# A nanobody against a Lactobacillus PadR family regulator

The target is a PadR family transcriptional regulator from Lactobacillus: MAIQIQTRLLEGTVLAFINQEDLYGYALTQQVQAVFNISESTIYPVLRRLKKEKYLVTYDEPFQGRNRRYYKITKAGKVELQIINAEWNEFKTKVDQVYRKKVNY

The starting binder is a nanobody (VHH): EVQLVESGGGLVKPGGSLRLSCAASGFTFSDHLMAWFRQAPGKEREFVSAITPGGSAVYADSVKGRFTISRDNAKNSLYLQMNSLRAEDTAVYYCAAKLKKYGSIRNPDANVWGQGTLVTVSS

Modelled complex:
């Protein structure tokens, strides 16, 4: 079975994509799914929580007779992304140290 | 009782340096993300820097390359070395801790705060 992405890292993934450009929900979902095999039902609760914590804000933009809801990263969201990246590097280092030890069969 | 006590603020000329300290008590310091925030007169409190329990640092863009956050877990102390100070760095600087039951460190209302130390950068 493949390793599944941890929720904290998925939060970082979502913030990282939106940090590159403002995205509406479907576009964000497509970008995340290009990298990770996860469902919309996993992604949308993350968006909701990141907005509740004020790491994201939303605005609506008219498009072809409908409104699209865009997500925009806040200053606090950019700081949170940097913290998640630091946490990931610390975690990765610990895992790599364990894996560098020889495994006997 | 949880306490955070800042020190090391003062008056300094532009281009100068200061080192802030924060003494922490009443919680397991080594388990918590620690941060510095600042508040200039008439402005909202803003994030300056954070440091993880493992020692990884994060900085606001406005201070990156000039400020260095550090911690000494054995002494329950948080530090901020501020170099190349500018007039816009003038503010009250606050030590902050995110305790697990208080939510996010980036949410000012959820953090435990010190009383602050004043830094004035002026000719």
């Amino acid at each position: 079975m493949a390793i599944q992405i941890q929720t904290r890292l998925l939060e970082g993934t979502v913030l990282a994509f939106i940090n590159q450009e403002d995205l509406y929900g479907y576009a964000l979902t497509q970008q995340v799914q290009a990298v990770f095999n996860i469902s919309e039902s996993t992604i949308y609760p993350v968006l909701r929580r990141l907005k509740k914590e004020k790491y994201l804000v939303t605005y609506d933009e008219p498009f072809q007779g409908r409104n699209r809801r865009y997500y925009k990263i806040t200053k606090a969201g950019k700081v949170e992304l940097q913290i998640i990246n630091a946490e990931w590097n610390e975690f990765k280092t610990k895992v790599d140290q364990v894996y560098r030890k020889k495994v006997n069969y | 009782e949880v306490q955070l006590v800042e020190s090391g603020g003062g008056l300094v000329k532009p281009g100068g340096s200061l080192r802030l300290s924060c003494a922490a008590s009443g919680f397991t310091f080594s388990d918590h993300l620690m941060a510095w925030f600042r508040q200039a007169p008439g402005k909202e409190r803003e994030f300056v820097s954070a440091i993880t329990p493992g020692g990884s640092a994060v900085y606001a863009d406005s201070v990156k390359g000039r400020f260095t956050i550090s911690r000494d877990n054995a002494k329950n102390s948080l530090y901020l070395q501020m170099n190349s100070l500018r007039a816009e760095d003038t503010a009250v600087y606050y030590c902050a801790a995110k305790l697990k039951k208080y939510g996010s460190i980036r949410n000012p209302d959820a953090n435990v705060w010190g009383q602050g130390t004043l830094v004035t950068v002026s000719s």

The site is mostly helical, with a nonpolar patch formed by the target's Ala76, Val79 and Ile83. The binder's Leu33, in CDR1, rests against Ile83, and its framework residue Phe47 against Val79. In CDR2, Val58 meets the target's Gln82 and Ile83, while Thr52 and Ser56 hydrogen-bond to the target's Glu90. In CDR3, Ser104 hydrogen-bonds to the target's Tyr55, and Arg106 lies against the target's Ala76.

Residues are numbered sequentially along each chain, not by an antibody scheme. All structures and effects described here come from a predictive model, and real binding may differ.

## CDR2 and its neighbours around the target's Ile83

The first variant changes the binder's alanine 50, which only grazes the target's Ile83, to lysine. It comes out behind the starting design in the prediction. The model finds no reliable placement for it, so its contacts are unknown, but a long, charged side chain plausibly fits poorly beside a nonpolar isoleucine.

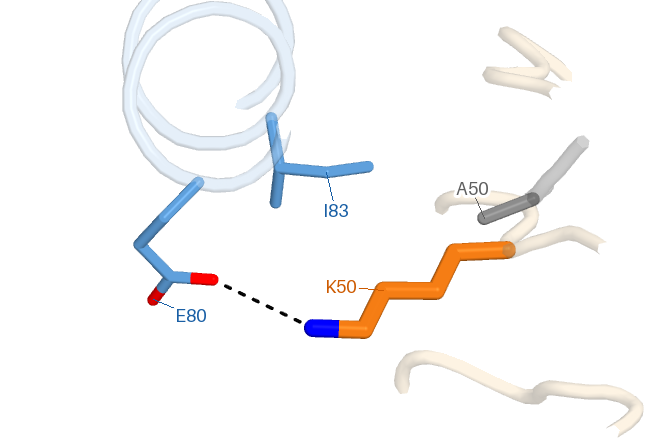
Alanine 50 to lysine near the target's Glu80 and Ile83, with the old side chain gray, the new one orange and target residues blue. Here and below, any dashes link polar atoms that lie close in one sampled model; the text counts only contacts that most of the models share.

Glycine 54 to histidine is combined with valine 58 to tyrosine. The glycine brushes the target's Glu90, and the valine sits against its Gln82 and Ile83. Predicted binding is weaker, and the pose becomes uncertain. Both substitutions add bulk to CDR2, so either could be responsible.

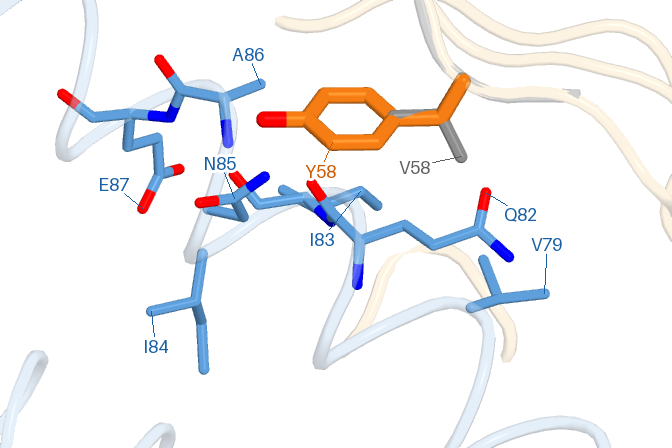
Valine 58 to tyrosine, laid onto the earlier pose, with target residues including Val79, Gln82, Ile83 and Ala86.

In CDR3, isoleucine 105, in marginal contact with the target's Ile83, is changed to leucine. The variant scores about level with the starting design and is not kept. Leucine skims the target's Tyr55 and Ile83, while the binder's Ser56 and Arg106 lose their packing against Glu90 and Ala76, respectively. A peripheral position seems to accept either isomer.

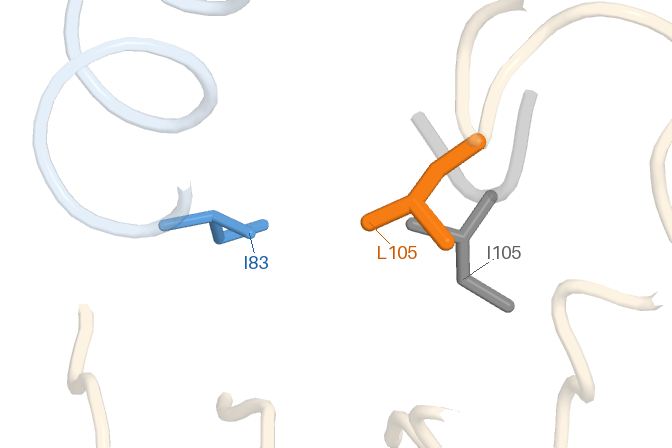
Isoleucine 105 to leucine beside the target's Ile83.

The next variant pairs valine 58 to phenylalanine with serine 104 to tryptophan, replacing the side chain against the target's Gln82 and Ile83 and the one bonded to its Tyr55. It scores below the starting design. No dependable pose emerges; either large ring might crowd the interface, and the serine hydroxyl is also gone.

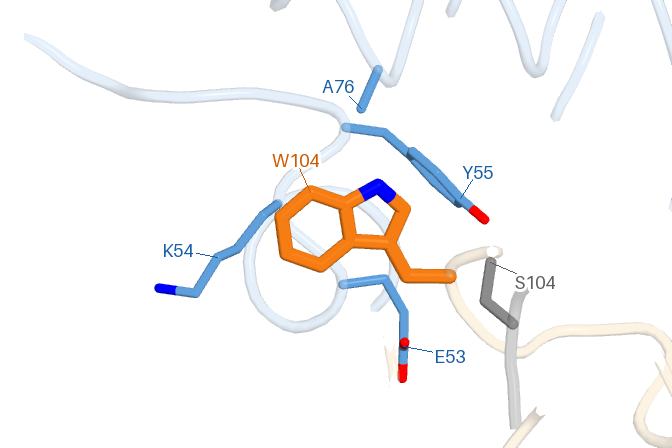
Serine 104 to tryptophan among the target's Glu53, Lys54, Tyr55 and Ala76.

Leucine 33 to isoleucine and valine 58 to leucine together alter two binder residues that rest on the target's Ile83. This pair falls behind in the prediction, without a well-defined pose. Both positions stay aliphatic, which suggests that shape matters here as well as hydrophobicity, although the two effects cannot be separated.

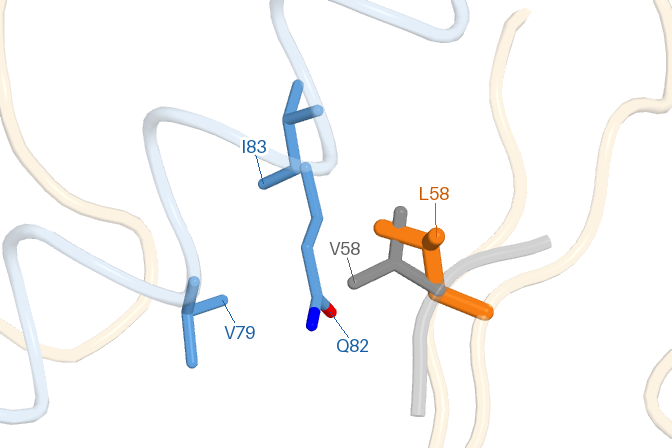
Valine 58 to leucine beside the target's Val79, Gln82 and Ile83.

Valine 58 to tyrosine is now made alone, at the contact with the target's Gln82 and Ile83. Predicted binding is weaker than for the starting design, and the model cannot settle on a placement. This substitution is therefore enough to cause a loss, probably because a compact valine fits against the helix where a long phenolic side chain does not.

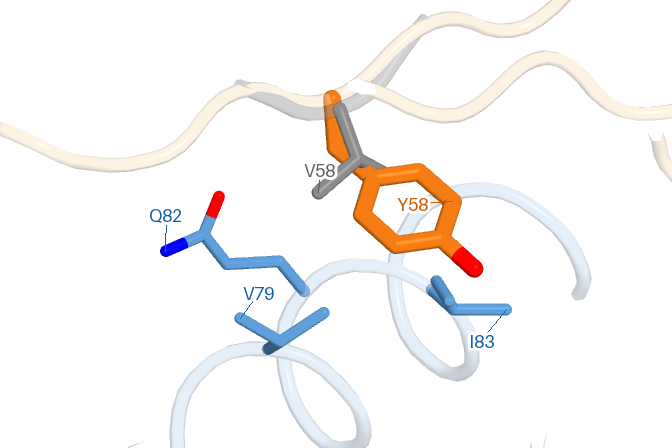
Valine 58 to tyrosine, laid onto the earlier pose, with the target's Val79, Gln82 and Ile83.

Serine 56 to asparagine accompanies valine 58 to leucine. The serine holds the target's Glu90 through hydrogen bonding, partly by way of the backbone, and through packing; the valine meets the target's Gln82 and Ile83. The variant comes out behind in the prediction, with its pose unresolved. Asparagine may disturb the polar geometry, though every variant that enlarges Val58 has fared similarly. The starting design remains the running best.

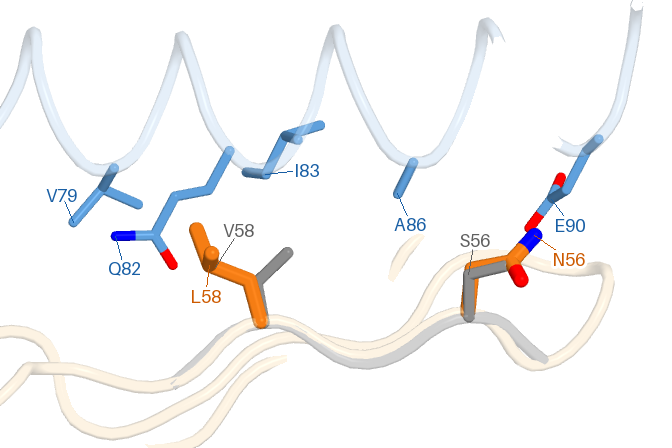
Serine 56 to asparagine and valine 58 to leucine, laid onto the earlier pose, with target residues including Gln82, Ile83 and Glu90.

## Loop positions at the margins of the site

The binder's tyrosine 102, a CDR3 residue with no consistent target contact, is changed to arginine. This variant scores above the starting design and becomes the running best. The arginine finds no regular partner either, and Ser104 loses its hydrogen bond to the target's Tyr55, so the contacts do not explain the gain.

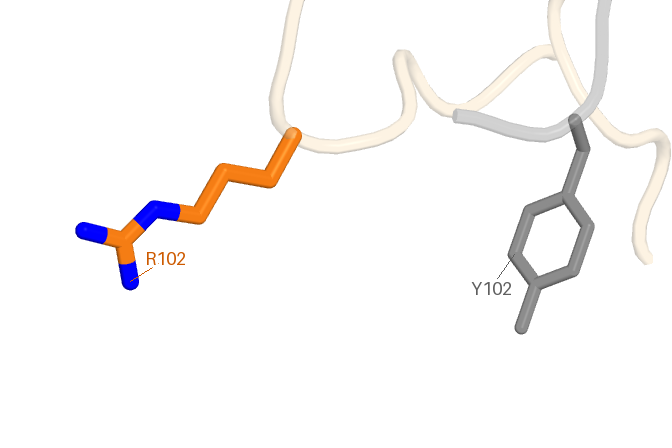
Tyrosine 102 to arginine, with the old binder laid onto the new pose and no target residue near enough to draw.

With Arg102 in place, proline 53 to valine and glycine 103 to lysine are made together. Neither original residue engages the target steadily. Predicted binding is stronger, and both substitutions are carried forward. The pose shifts, yet neither new side chain makes a lasting contact. Replacing proline frees a backbone and replacing glycine restricts one, so a change in the shape of either loop is a possible cause.

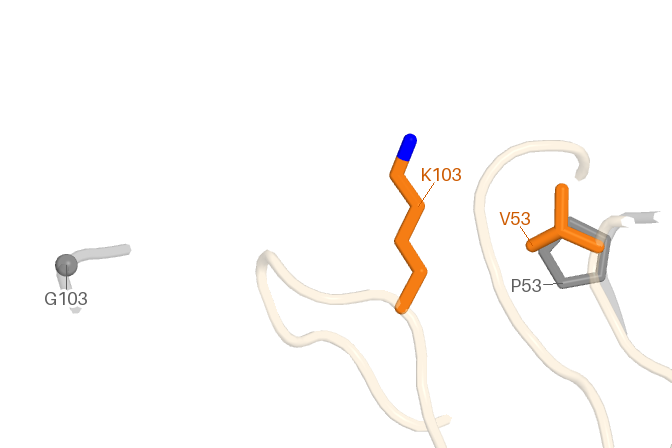
Proline 53 to valine and glycine 103 to lysine, with the old binder laid onto the new pose and no target residue in range.

Glycine 54 to threonine alters the CDR2 residue that lightly touches the target's Glu90. The variant scores far below the running best, even though threonine forms a hydrogen bond to Glu90. Glycine can adopt backbone angles that are difficult for other residues, especially β-branched ones, and the loop may need that freedom more than an added bond.

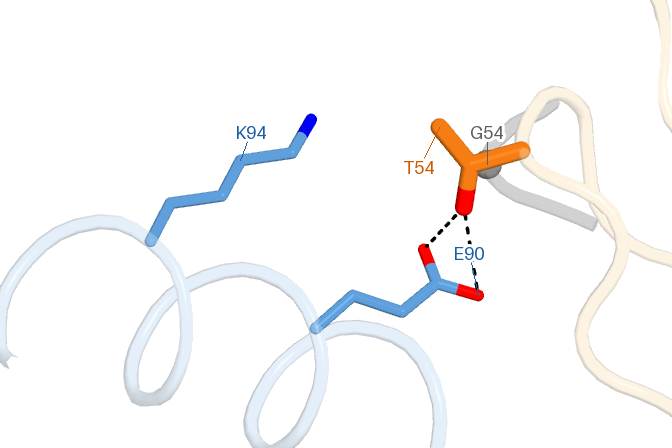
Glycine 54 to threonine near the target's Glu90 and Lys94.

Serine 104 to threonine and isoleucine 105 to valine change two CDR3 residues that, in the running best, have no stable contact with the target. The prediction is essentially unchanged in merit, and neither is kept. Although the pose moves, both replacements remain disengaged, which probably explains why they matter so little.

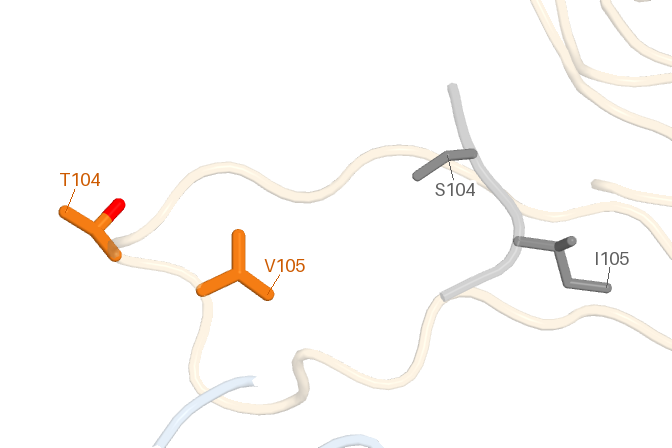
Serine 104 to threonine and isoleucine 105 to valine, with the old binder laid onto the new pose and no target residue close by.

Alanine 50 to lysine is tried on the current running best, where the alanine still just reaches the target's Ile83. Predicted binding is much weaker. Lysine and the binder's Thr52 both press against Ile83, but the pose shifts and Ser56 loses its packing on the target's Glu90. The added contact probably fails to repay the cost of fitting a long, charged residue beside the nonpolar patch.

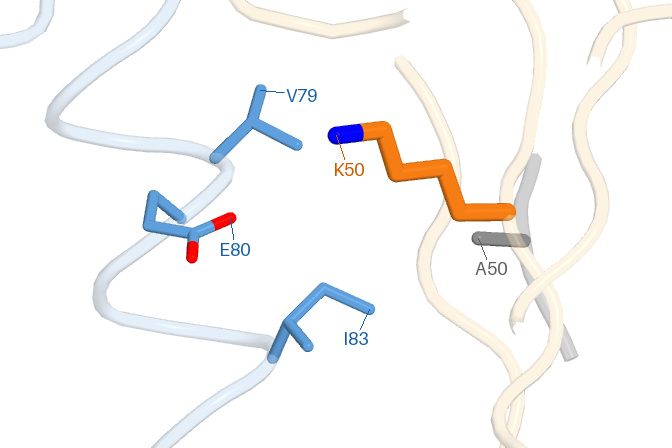
Alanine 50 to lysine with the target's Val79, Glu80 and Ile83.

## CDR3 and the surface around the target's Ala76

Arginine 106 is changed to phenylalanine. This arginine began against the target's Ala76 but by now has no persistent contact. The variant comes out ahead in the prediction and becomes the running best. In a shifted pose, the ring lies on the target's Ala76 and Val79. The binder's Ser104 gains a backbone hydrogen bond to the target's Glu53 and packing against its Tyr55, while Ser56 gives up its packing on the target's Glu90. A flat, hydrophobic ring likely covers these small nonpolar residues better than a flexible, charged chain.

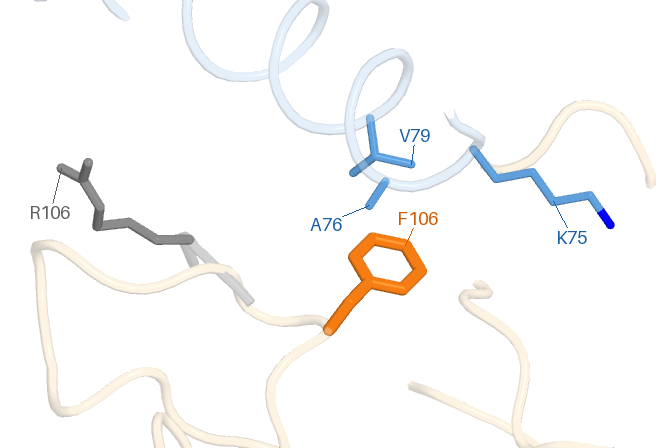
Arginine 106 to phenylalanine, with the old binder laid onto the new pose, beside the target's Lys75, Ala76 and Val79.

Arginine 102 to tyrosine, a reversion, is combined with phenylalanine 106 to aspartate. In the running best, Arg102 has a backbone hydrogen bond to the target's Arg49, close to that residue's like charge, and Phe106 covers the target's Ala76 and Val79. The pair scores below the running best.

Tyr102 only brushes the target's Glu11, Glu53 and Tyr55, and Asp106 keeps Ala76 but loses Val79. The binder's Ser104 also loses its backbone bond to Glu53. New contacts do not compensate: the binder's Lys98 forms a salt bridge with the target's Glu80, and its Lys103 lies against Glu53 and makes a backbone hydrogen bond to Tyr55. A carboxylate on the nonpolar patch is a plausible liability, but the reversion may contribute too.

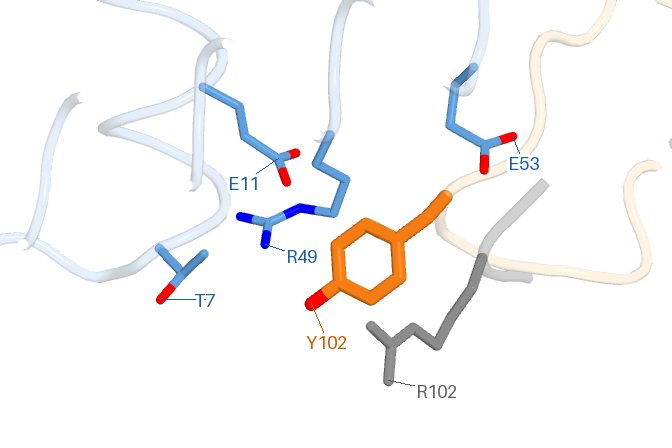
Arginine 102 to tyrosine with the target's Thr7, Glu11, Arg49 and Glu53.

Phenylalanine 106 to leucine exchanges the ring on the target's Ala76 and Val79 for an aliphatic group. Predicted binding weakens, so phenylalanine stays. Leucine reaches both residues, but the backbone bond between the binder's Ser104 and the target's Glu53 disappears. Hydrophobicity alone seems insufficient; the ring's size or flatness may help position the surrounding loop.

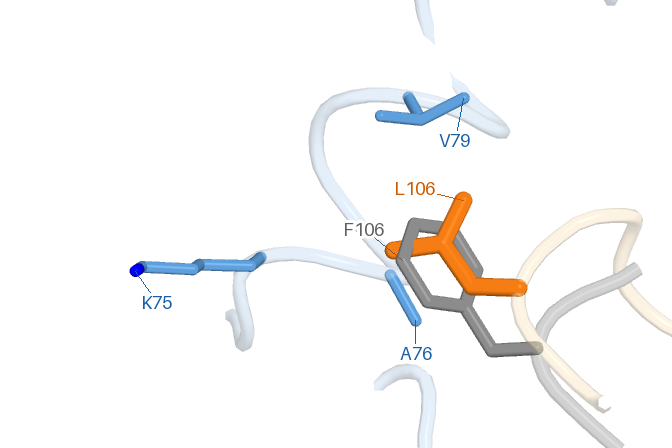
Phenylalanine 106 to leucine beside the target's Lys75, Ala76 and Val79.

## The flanks of CDR2 and CDR3

The binder's glycine 55, in glancing contact with the target's Glu90, is changed to histidine. The variant scores on a par with the running best and is not carried forward. Histidine touches Glu90 just as faintly, suggesting that this position has room for a side chain but little for it to engage.

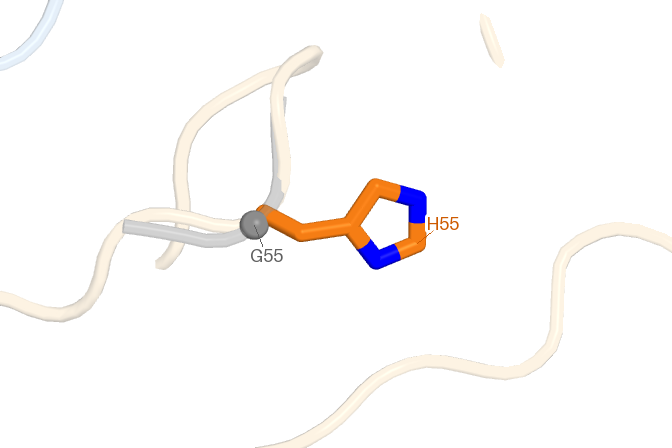
Glycine 55 to histidine, with no target residue near enough to show.

Alanine 57 to glycine in CDR2 is paired with asparagine 107 to aspartate in CDR3, both at positions without a regular target partner. The variant comes out ahead in the prediction, and both substitutions are kept. Gly57 makes no consistent contact, and Asp107 sits near the target's Glu53, a pairing of like charges that would ordinarily be unfavorable. The contacts leave the gain unexplained, and neither substitution can be credited alone.

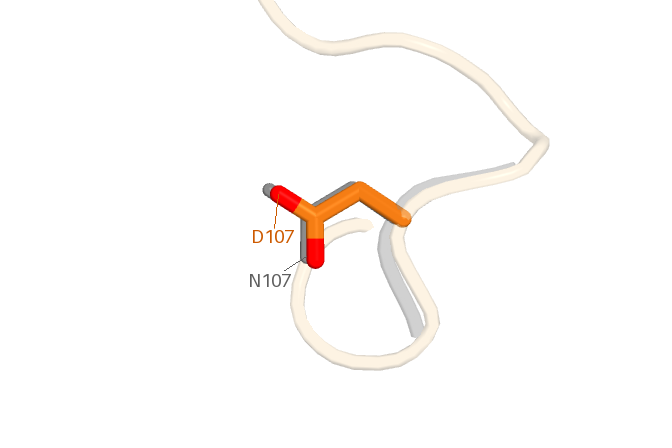
Asparagine 107 to aspartate, with no target residue within drawing distance.

## The assembled interface

This last variant is the best overall, scoring far above the starting design with a confidently predicted interface. It carries Val53, Gly57, Arg102, Lys103, Phe106 and Asp107.

Its sequence is: EVQLVESGGGLVKPGGSLRLSCAASGFTFSDHLMAWFRQAPGKEREFVSAITVGGSGVYADSVKGRFTISRDNAKNSLYLQMNSLRAEDTAVYYCAAKLKKRKSIFDPDANVWGQGTLVTVSS

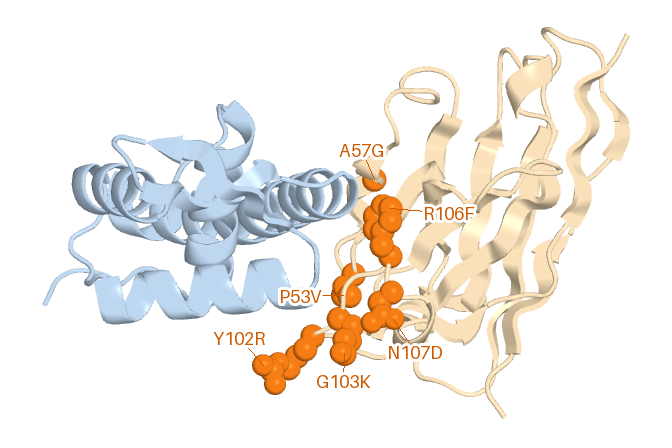
The whole final complex, with the target pale blue, the binder pale orange and the side chains that differ from the start as orange spheres.

The predictions favor a binder that covers the target's Ala76, Val79 and Ile83 with nonpolar side chains of suitable shape. The binder's Leu33 and Val58 meet Ile83, its Phe47 meets Val79, and its Phe106 spans Ala76 and Val79. Position 106 does better with phenylalanine than with arginine or leucine. Position 58 appears to need a compact side chain, although only tyrosine is tested there alone.

Polar contacts flank this core. The binder's small hydroxyl residues Thr52 and Ser56 hydrogen-bond to the target's Glu90, and its Ser104 rests against the target's Tyr55. Arginine is preferred to tyrosine at binder position 102, though that advantage appears before its backbone bond to the target's Arg49 does.

In the binder, the predictions argue against lysine in place of Ala50, threonine in place of Gly54, and added bulk at position 58. The first two add a contact and still score far lower, while some favored loop substitutions add none. What this target appears to reward is well-fitted cover of its nonpolar helical face, with small residues kept at these sensitive CDR2 positions.